A protein surface rich in glutamate is an awkward thing to bind. Its carboxylates are comfortable in water, and a partner that covers them has to replace their hydrogen bonds or make up the cost elsewhere. The site here, on an MmcQ-like protein from Jiulongibacter sediminis, mixes acidic, polar and hydrophobic side chains along helices and adjoining loops. The binder was a 124-residue nanobody, numbered sequentially rather than by an antibody scheme. All structures and binding outcomes below were computed, and none was measured.

Target sequence: MMTFDEIRTFCLSLENVIEKPHFDRTAFRSKRIFLTHIPETYHINVKLTPKDQDLFSLPNKSVIYPVTNKWGLQGWTTIEFNQLDDETLIQIIETAYQIAST

Starting nanobody: QVQLVESGGGLVQPGGSLRLSCAASGFTNNNVTMAWFRQAPGKEREGVSWLIVYLGSTTYVDSVKDRFTISRHNANNTVYLQMNMLKPEDTAIYYCAAKRGILNYKLESEYAYWGQGTQVTVSS

Predicted structure:
Amino acid sequence: MMTFDEIRTFCLSLENVIEKPHFDRTAFRSKRIFLTHIPETYHINVKLTPKDQDLFSLPNKSVIYPVTNKWGLQGWTTIEFNQLDDETLIQIIETAYQIAST
Amino acid sequence: QVQLVESGGGLVQPGGSLRLSCAASGFTNNNVTMAWFRQAPGKEREGVSWLIVYLGSTTYVDSVKDRFTISRHNANNTVYLQMNMLKPEDTAIYYCAAKRGILNYKLESEYAYWGQGTQVTVSS
């Protein structure tokens, strides 16, 4: 299980990633924003393709699930990171990063 | 620039042990996957062991589980493969390889950095 501080450290280890404030939350961006976090919460939102969103959410929809409304239909995905193994979590984050970097 | 240099190969009797080393330089952070691959005579190269450096987690191909151990010292960029209970079928050229990140880390094609290889021969 990763804390948000560990998630932040991982994101900043990726090439060309910056951390920036974004409305009521923190965002991480390469060419585009790929991860956001609202302070004091145990979830993050990441931008995936709709196909990758389906693949990652399939094993446990209570832990990995689309954001509500059209943002979720476009691939924005909520992850309850305090309920997910570290390898799966960083696979998802790296996937979002790769999508945002092309 | 990233460089990988293997050492520690040699001739050993069945049941013996060897420890391979891979000196890595040029990585700026721990978001790296390190791996050992091997190629036996007349066979395609295959993955043997993987280390996700950021997590410290290890994975092995089934044929070497409980006999081989991949490890890394935190103070340096040297990765080891401890090979115990060696069998003739372990005879191969062993390659150290690395990739940035963890996506598809078992796929050989994902690995951008390779050593030149070190021969391990297990024979009576």
């Amino acid at each position: 299980m990763m804390t948000f501080d560990e998630i932040r450290t991982f994101c900043l280890s990726l090439e060309n990633v910056i951390e920036k404030p974004h409305f009521d939350r923190t965002a991480f961006r390469s060419k585009r924003i790929f991860l956001t976090h609202i302070p004091e919460t145990y979830h993050i939102n990441v931008k995936l393709t709709p196909k990758d969103q389906d693949l990652f959410s399939l094993p446990n929809k209570s832990v990995i699930y689309p954001v509500t409304n059209k943002w979720g239909l476009q691939g924005w995905t909520t992850i309850e990171f305090n309920q997910l193994d570290d390898e799966t979590l960083i696979q998802i984050i790296e996937t979002a990063y790769q999508i945002a970097s092309t | 620039q990233v460089q990988l240099v293997e050492s520690g190969g040699g001739l050993v009797q069945p049941g013996g042990s060897l420890r391979l080393s891979c000196a890595a330089s040029g990585f700026t952070n721990n978001n790296v996957t390190m791996a050992w691959f091997r190629q036996a005579p007349g066979k395609e190269r295959e993955g043997v062991s993987w280390l996700i450096v950021y997590l410290g987690s290890t994975t092995y191909v089934d044929s070497v589980k409980d006999r081989f151990t991949i490890s890394r010292h935190n103070a340096n960029n040297t990765v080891y493969l401890q090979m115990n209970m060696l069998k003739p079928e372990d005879t191969a050229i062993y390659y150290c390889a690395a990739k940035r990140g963890i996506l598809n880390y078992k796929l050989e094609s994902e690995y951008a950095y390779w050593g030149q290889g070190t021969q391990v021969t297990v024979s009576s």

The model could not place this starting design on the target with confidence. Each trial was made on the best design so far.

## Trial 1: CDR2 position 55

Carrying Leu55→Gly, the binder was predicted to bind less well than the starting design. Glycine removed a hydrophobic side chain and presumably loosened the loop. Neither version had a reliable pose, however, so no particular contact could be blamed.

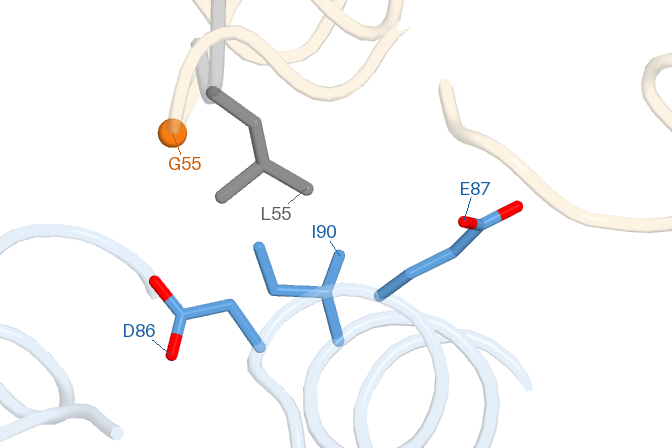
Leu55→Gly with target Asp86, Glu87 and Ile90, showing the old side chain in gray, the new in orange and target residues in blue, as in all close-ups. Dashes in these pictures mark polar contacts in a single prediction; some don't hold up in repeat predictions, and the text doesn't count them.

## Trial 2: CDR3 position 101

Predicted binding strength for the Gly101→Glu variant was lower than for the starting design. Extra negative charge could be unwelcome near an acidic surface, but with the binder's placement still uncertain, that was only a guess.

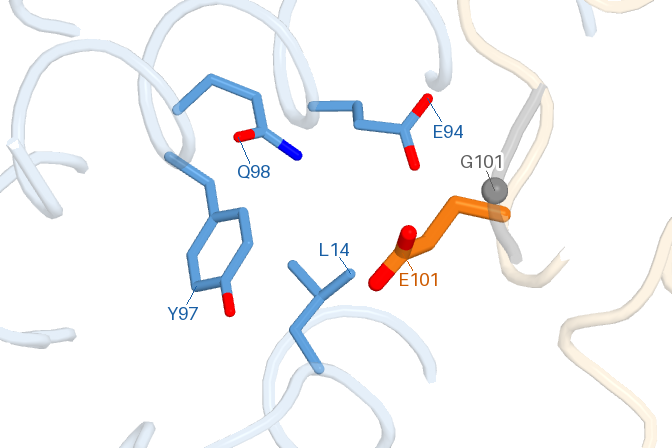
Gly101→Glu with target Leu14, Glu94, Tyr97 and Gln98.

## Trial 3: CDR2 position 54

The binder bearing Tyr54→Glu was expected to engage the target less tightly than the starting design. A broad aromatic ring gave way to a carboxylate, which is costly to bury. Again there was no dependable complex from which to read a cause.

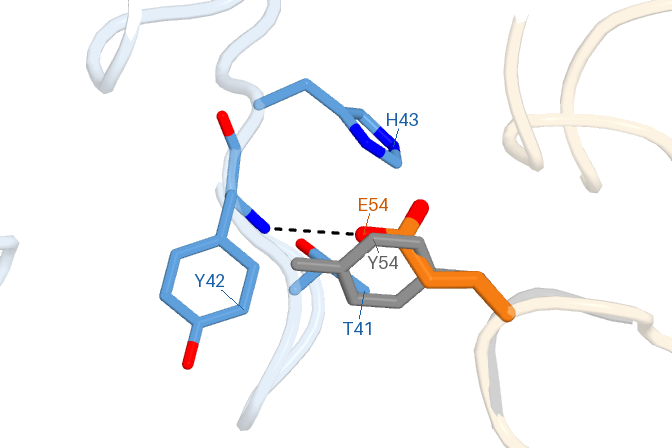
Tyr54→Glu with target Thr41, Tyr42 and His43, the old binder laid onto the new pose.

## Trial 4: positions 54 and 102

With Tyr54→Asn + Ile102→Thr, modelled binding was weaker than at the start. Both changes made a side chain smaller and more polar, one in CDR2 and the other in CDR3. The pose stayed unresolved, and their effects could not be separated.

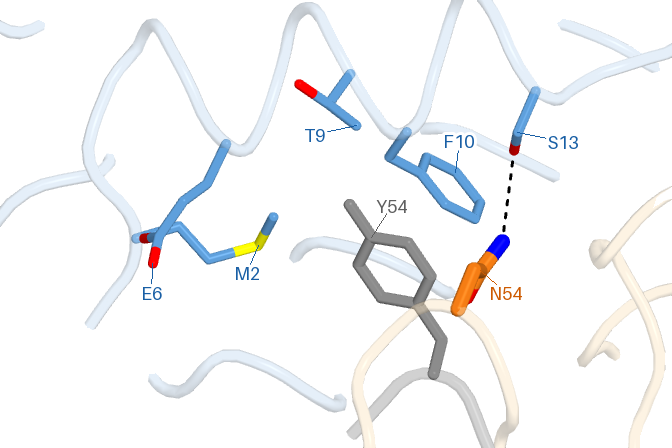
Tyr54→Asn with target Met2, Glu6, Thr9, Phe10 and Ser13.

## Trial 5: CDR3 positions 100 and 102

Computed binding strength for Arg100→Tyr + Ile102→Leu fell below that of the starting design. The pair removed a positive charge and shifted the branch point of a hydrophobic side chain. Without a settled pose, this said little about either change alone.

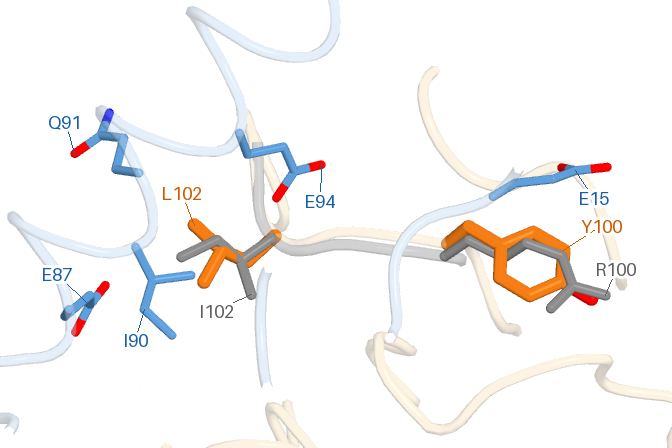
Arg100→Tyr + Ile102→Leu with target Glu15, Glu87, Ile90, Gln91 and Glu94.

## Trial 6: CDR3 positions 99 and 100

The binder bearing Lys99→Glu + Arg100→Met was predicted to hold the target less tightly than the starting design. The start of CDR3 went from positive to negative, plausibly a poor match for an acidic site, although no trustworthy contacts were available to support this.

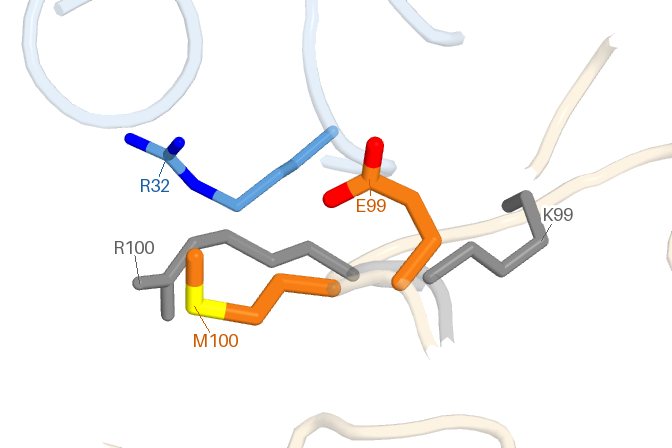
Lys99→Glu + Arg100→Met with target Arg32, the old binder laid onto the new pose.

## Trial 7: CDR3 position 101

Carrying Gly101→Tyr, the binder was greatly improved in predicted binding over the starting design, and it now had a well-defined pose. Where glycine had offered no side chain, tyrosine lay against target Leu14 and Glu94 and hydrogen-bonded to the backbone of Glu15.

Tyrosine seemed to suit this spot because its ring can cover leucine and the hydrocarbon stem of glutamate while its hydroxyl reaches a polar partner. This became the best design so far.

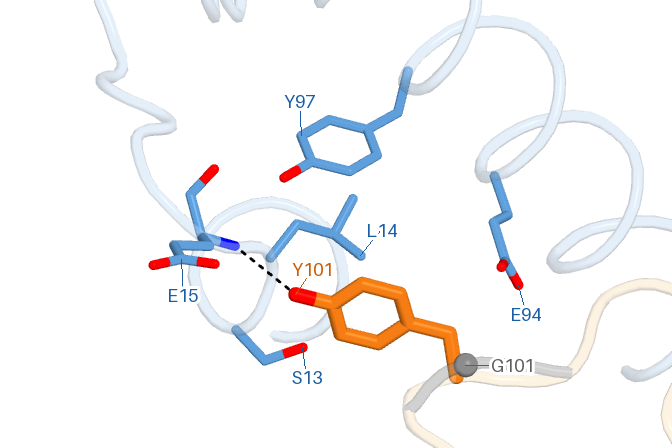
Gly101→Tyr with target Ser13, Leu14, Glu15, Glu94 and Tyr97.

## Trial 8: CDR3 positions 101 and 107

Predicted binding strength for Tyr101→Gly + Leu107→Ser was far lower than for the best design so far. The binder lost its defined pose, including Tyr101's hold on target Leu14, Glu15 and Glu94. Leu107 had made no consistent contact with the target, and the starting design had already been unplaceable with Gly101, so the reversion was the likelier cause.

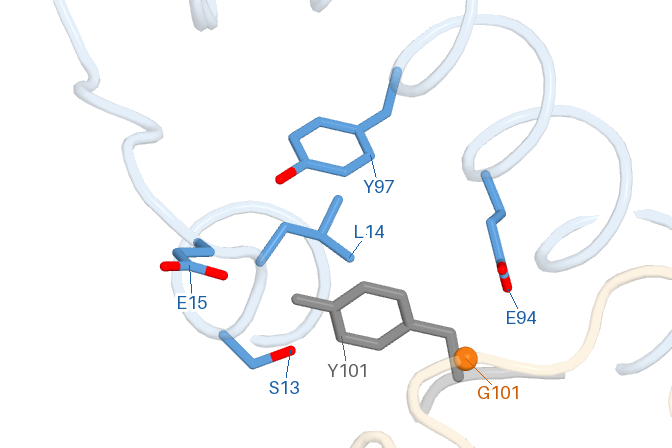
Tyr101→Gly with target Ser13, Leu14, Glu15, Glu94 and Tyr97.

## Trial 9: CDR3 position 105

The binder bearing Tyr105→Arg was expected to engage the target much less tightly than the best design so far. Tyr105 had rested against target Glu87 and hydrogen-bonded to it, whereas the arginine variant could not be placed reliably. A salt bridge might have looked attractive on paper, but opposite charge apparently could not replace the ring's fit or its support of the loop.

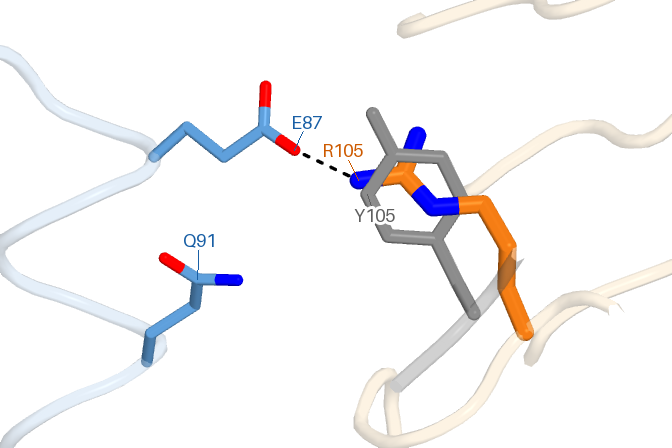
Tyr105→Arg with target Glu87 and Gln91.

## Trial 10: CDR3 positions 101 and 103

With Tyr101→Thr + Leu103→Ile, modelled binding was much weaker than for the best design so far, and the pose again became uncertain. Leu103 had lain against target Gln91, Glu94 and Thr95, with its backbone hydrogen-bonded to Glu94. Threonine was probably too short to span Tyr101's contacts from Leu14 to Glu94, and isoleucine's branching near the backbone may have strained the loop. Either change could have been responsible.

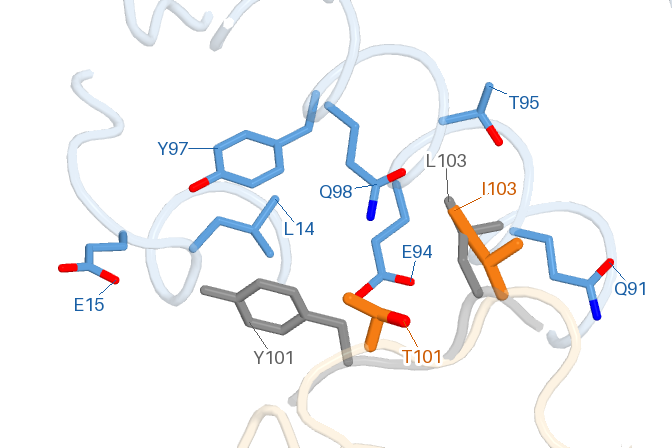
Tyr101→Thr + Leu103→Ile with target Leu14, Glu15, Gln91, Glu94, Thr95, Tyr97 and Gln98.

## Trial 11: CDR3 positions 101 and 102

Computed binding strength for Tyr101→Gln + Ile102→Ser was lower than for the best design so far. Gln101 still touched target Leu14 and Glu94 but missed the hydrogen bond to the Glu15 backbone. Ser102 kept the backbone bond to Glu94 and added a side-chain bond to it, while giving up isoleucine's packing against Ile90 and Gln91. Binder Asn31 also stopped resting on target Ser13. The new polar contact apparently did not repay the combined losses.

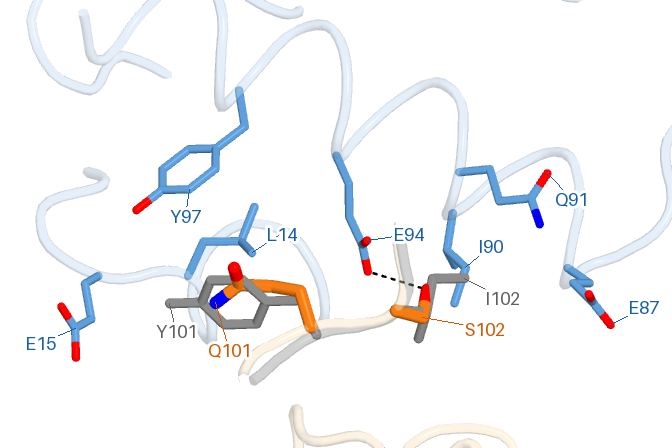
Tyr101→Gln + Ile102→Ser with target Leu14, Glu15, Glu87, Ile90, Gln91, Glu94 and Tyr97.

## Trial 12: CDR2 positions 54 and 55

The binder bearing Tyr54→Met + Leu55→Met was predicted to grip the target far less tightly than the best design so far. Met54 stayed against target Phe10 but lacked tyrosine's hydrogen bond to that residue's backbone. Met55 touched Asp86, Glu87 and Ile90, just as leucine had. The contacts hardly explained so large a drop, though flexible methionines may have fitted less snugly than a rigid ring and a branched chain.

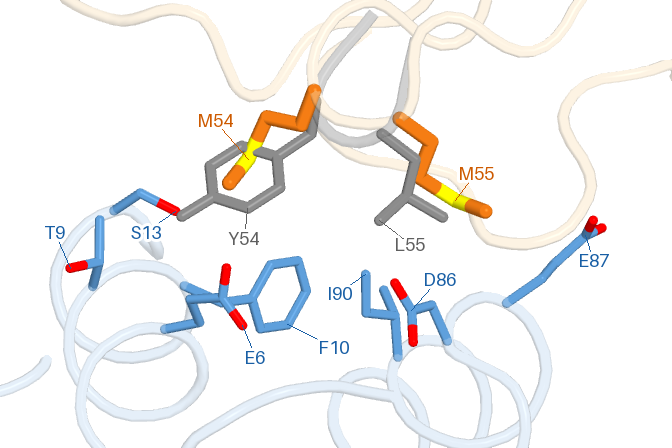
Tyr54→Met + Leu55→Met with target Glu6, Thr9, Phe10, Ser13, Asp86, Glu87 and Ile90.

## Trial 13: CDR3 position 101

Carrying Tyr101→Phe, the binder was impaired in predicted binding relative to the best design so far. Without the hydroxyl, the bond to the target's Glu15 backbone disappeared, and the ring left Leu14 to lie against Glu94, Tyr97 and Gln98.

Other contacts shifted too. Binder Asn31 replaced Asn29 in bonding to the Ser13 backbone but lost its packing there, and Leu103 lost its packing against Glu94, while Tyr54 reached Ile90 and Ile102 reached Glu87. The hydroxyl therefore seemed to position the ring as well as supply a bond.

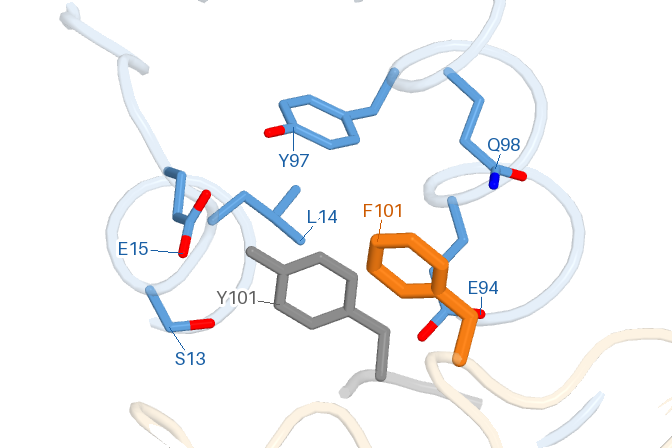
Tyr101→Phe with target Ser13, Leu14, Glu15, Glu94, Tyr97 and Gln98.

## Trial 14: CDR2 position 52

Predicted binding strength for the Ile52→Tyr variant was far higher than for the best design so far. Isoleucine had touched target Glu87, whereas tyrosine settled against Ile90, a more natural partner for a nonpolar surface. Binder Tyr54 also gained contact with Ile90, Ile102 moved from Ile90 to Glu87, and Asn31 lost its packing against Ser13.

The larger side chain plausibly helped CDR2 enclose the target's Ile90 and shield it from water. Tyr52 was carried forward alongside Tyr101.

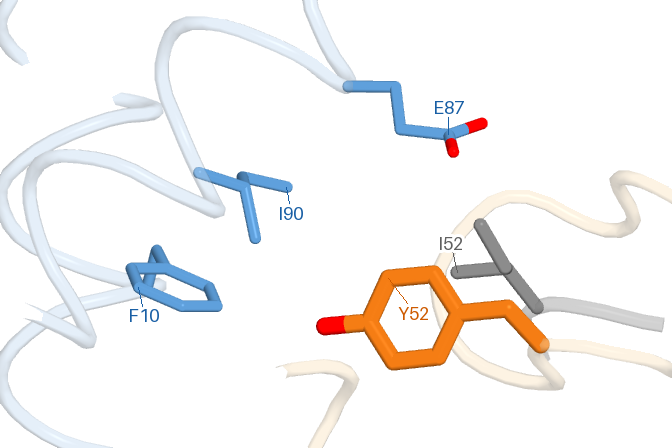
Ile52→Tyr with target Phe10, Glu87 and Ile90.

## Trial 15: positions 54 and 102

The binder bearing Tyr54→Phe + Ile102→Leu was expected to engage the target more tightly than the best design so far. Phe54 gave up the hydrogen bond to the Phe10 backbone, stayed against Phe10 and Ile90, and added Thr9. Leu102 kept the contact with Glu87 and the backbone bond to Glu94 while also reaching Ile90 and Gln91. In CDR1, Asn29 and Asn31 settled against target Ser13, with Asn31 touching Phe10 as well.

Broader packing seemed to outweigh the lost bond, suggesting that the ring mattered more than the hydroxyl at position 54. Neither change could be credited alone, and both were kept.

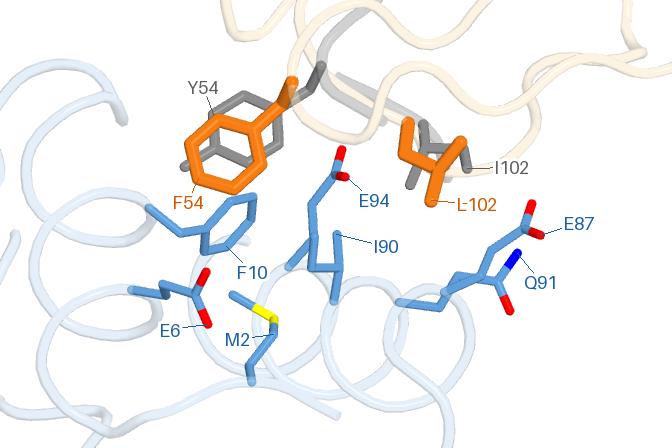
Tyr54→Phe + Ile102→Leu with target Met2, Glu6, Phe10, Glu87, Ile90, Gln91 and Glu94.

## Trial 16: CDR3 position 103

With Leu103→Lys, modelled binding was much weaker than for the best design so far. The backbone bond to target Glu94 survived, but leucine's packing against Gln91 and Glu94 vanished, and lysine formed no salt bridge in return. Binder Asn29 and Asn31 lost contacts with Ser13, although Ser57 gained a hydrogen bond to Glu87. This position appeared to need a close nonpolar fit, despite its polar neighbors.

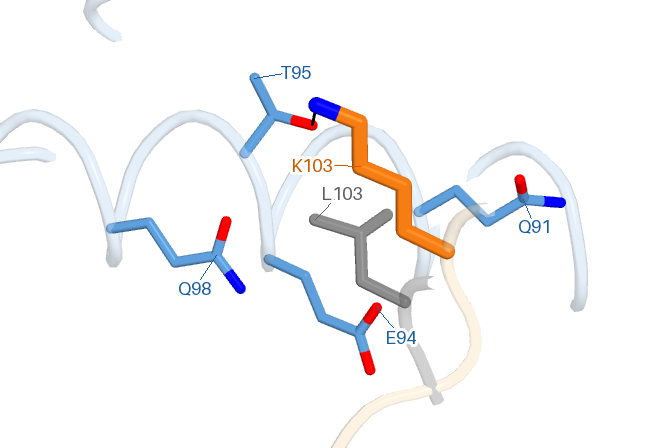
Leu103→Lys with target Gln91, Glu94, Thr95 and Gln98.

## Trial 17: CDR3 position 101

Computed binding strength for the Tyr101→Lys variant was far below that of the best design so far. Lysine lay along target Glu94 and Tyr97 without forming a salt bridge, abandoning Leu14 and the Glu15 backbone. CDR1 again lost contacts with Ser13, and new hydrogen bonds from binder Asn31 to Glu94 and Ser57 to Glu87 did not compensate. Like phenylalanine, lysine seemed unable to tie CDR3 to the target's loop.

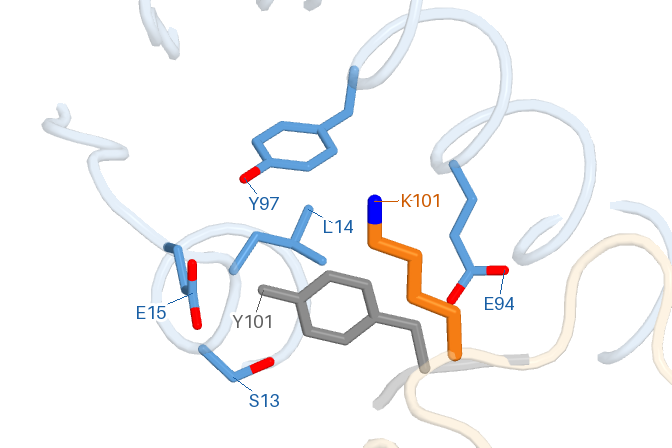
Tyr101→Lys with target Ser13, Leu14, Glu15, Glu94 and Tyr97.

## Trial 18: CDR3 position 103

The binder bearing Leu103→Tyr was predicted to engage the target much less tightly than the best design so far. Tyr103 kept the backbone bond and packing with target Glu94 but lost Gln91, and binder Tyr101 no longer rested on Glu94. The bulkier ring may have disturbed the neighboring fit. Taken with the lysine result, this suggested that leucine's shape mattered along with its hydrophobicity.

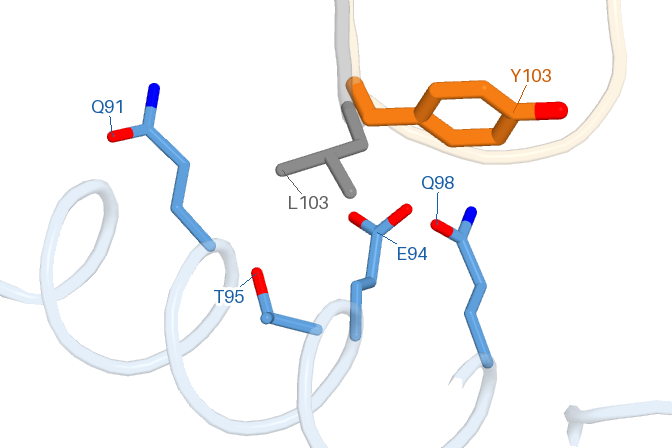
Leu103→Tyr with target Gln91, Glu94, Thr95 and Gln98.

## Trial 19: positions 55 and 102

Carrying Leu55→Lys + Leu102→Gln, the binder was impaired in predicted binding relative to the best design so far. Lys55 made salt bridges with target Glu6 and Asp86 and still touched Asp86 and Ile90, but left Glu87. Gln102 retained Ile90 and the backbone bond to Glu94 while losing Glu87 and Gln91. Binder Phe54 also came away from Ile90. The salt bridges apparently could not offset the thinner packing, though the two changes were not tested separately.

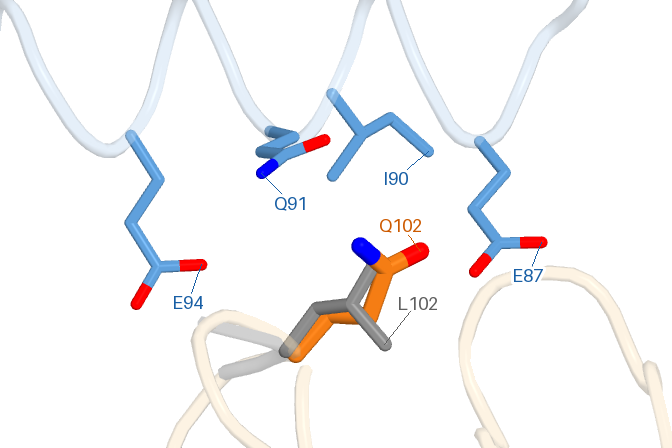
Leu102→Gln with target Glu87, Ile90, Gln91 and Glu94.

## What the predictions favored

The best design overall came from trial 15 and carried Ile52→Tyr + Tyr54→Phe + Gly101→Tyr + Ile102→Leu. It had a confidently modelled interface and far stronger predicted binding than the start.

Final nanobody: QVQLVESGGGLVQPGGSLRLSCAASGFTNNNVTMAWFRQAPGKEREGVSWLYVFLGSTTYVDSVKDRFTISRHNANNTVYLQMNMLKPEDTAIYYCAAKRYLLNYKLESEYAYWGQGTQVTVSS

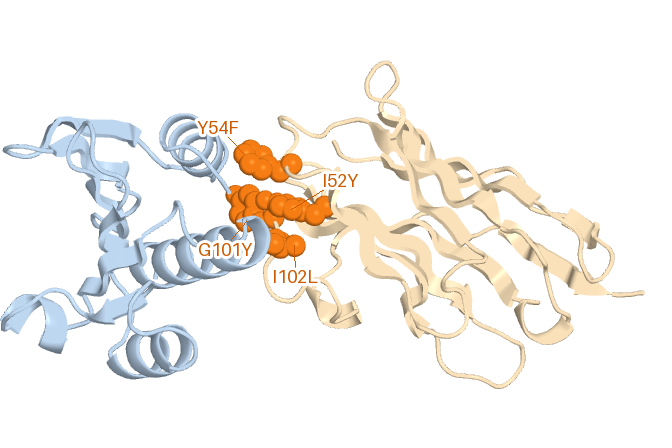
The whole final complex, with the target in pale blue, the binder in pale orange and side chains that differ from the start as orange spheres.

The predictions favored hydrophobic cover over target Phe10 and Ile90. Aromatic residues at binder positions 52 and 54 and leucines at 55 and 102 surrounded Ile90, with Phe54 also covering Phe10. Position 101 did best with tyrosine, whose ring met Leu14 and Glu94 while its hydroxyl reached the Glu15 backbone. Position 103 did best with leucine against Gln91 and Glu94.

Polar contacts completed the modelled interface. The backbones of binder residues 102 and 103 bonded to target Glu94, Asn29 and Asn31 held Ser13, and Arg100 formed a salt bridge with Glu15. Tyr105 also looked worth keeping, though it was not among the final design's steady contacts.

The predictions argued against removing the hydroxyl at 101, enlarging the side chain at 103, or trading fitted hydrophobic residues for small polar or flexible ones. Despite the site's acidity, every variant that put lysine or arginine in place of a leucine or tyrosine was predicted to bind less well.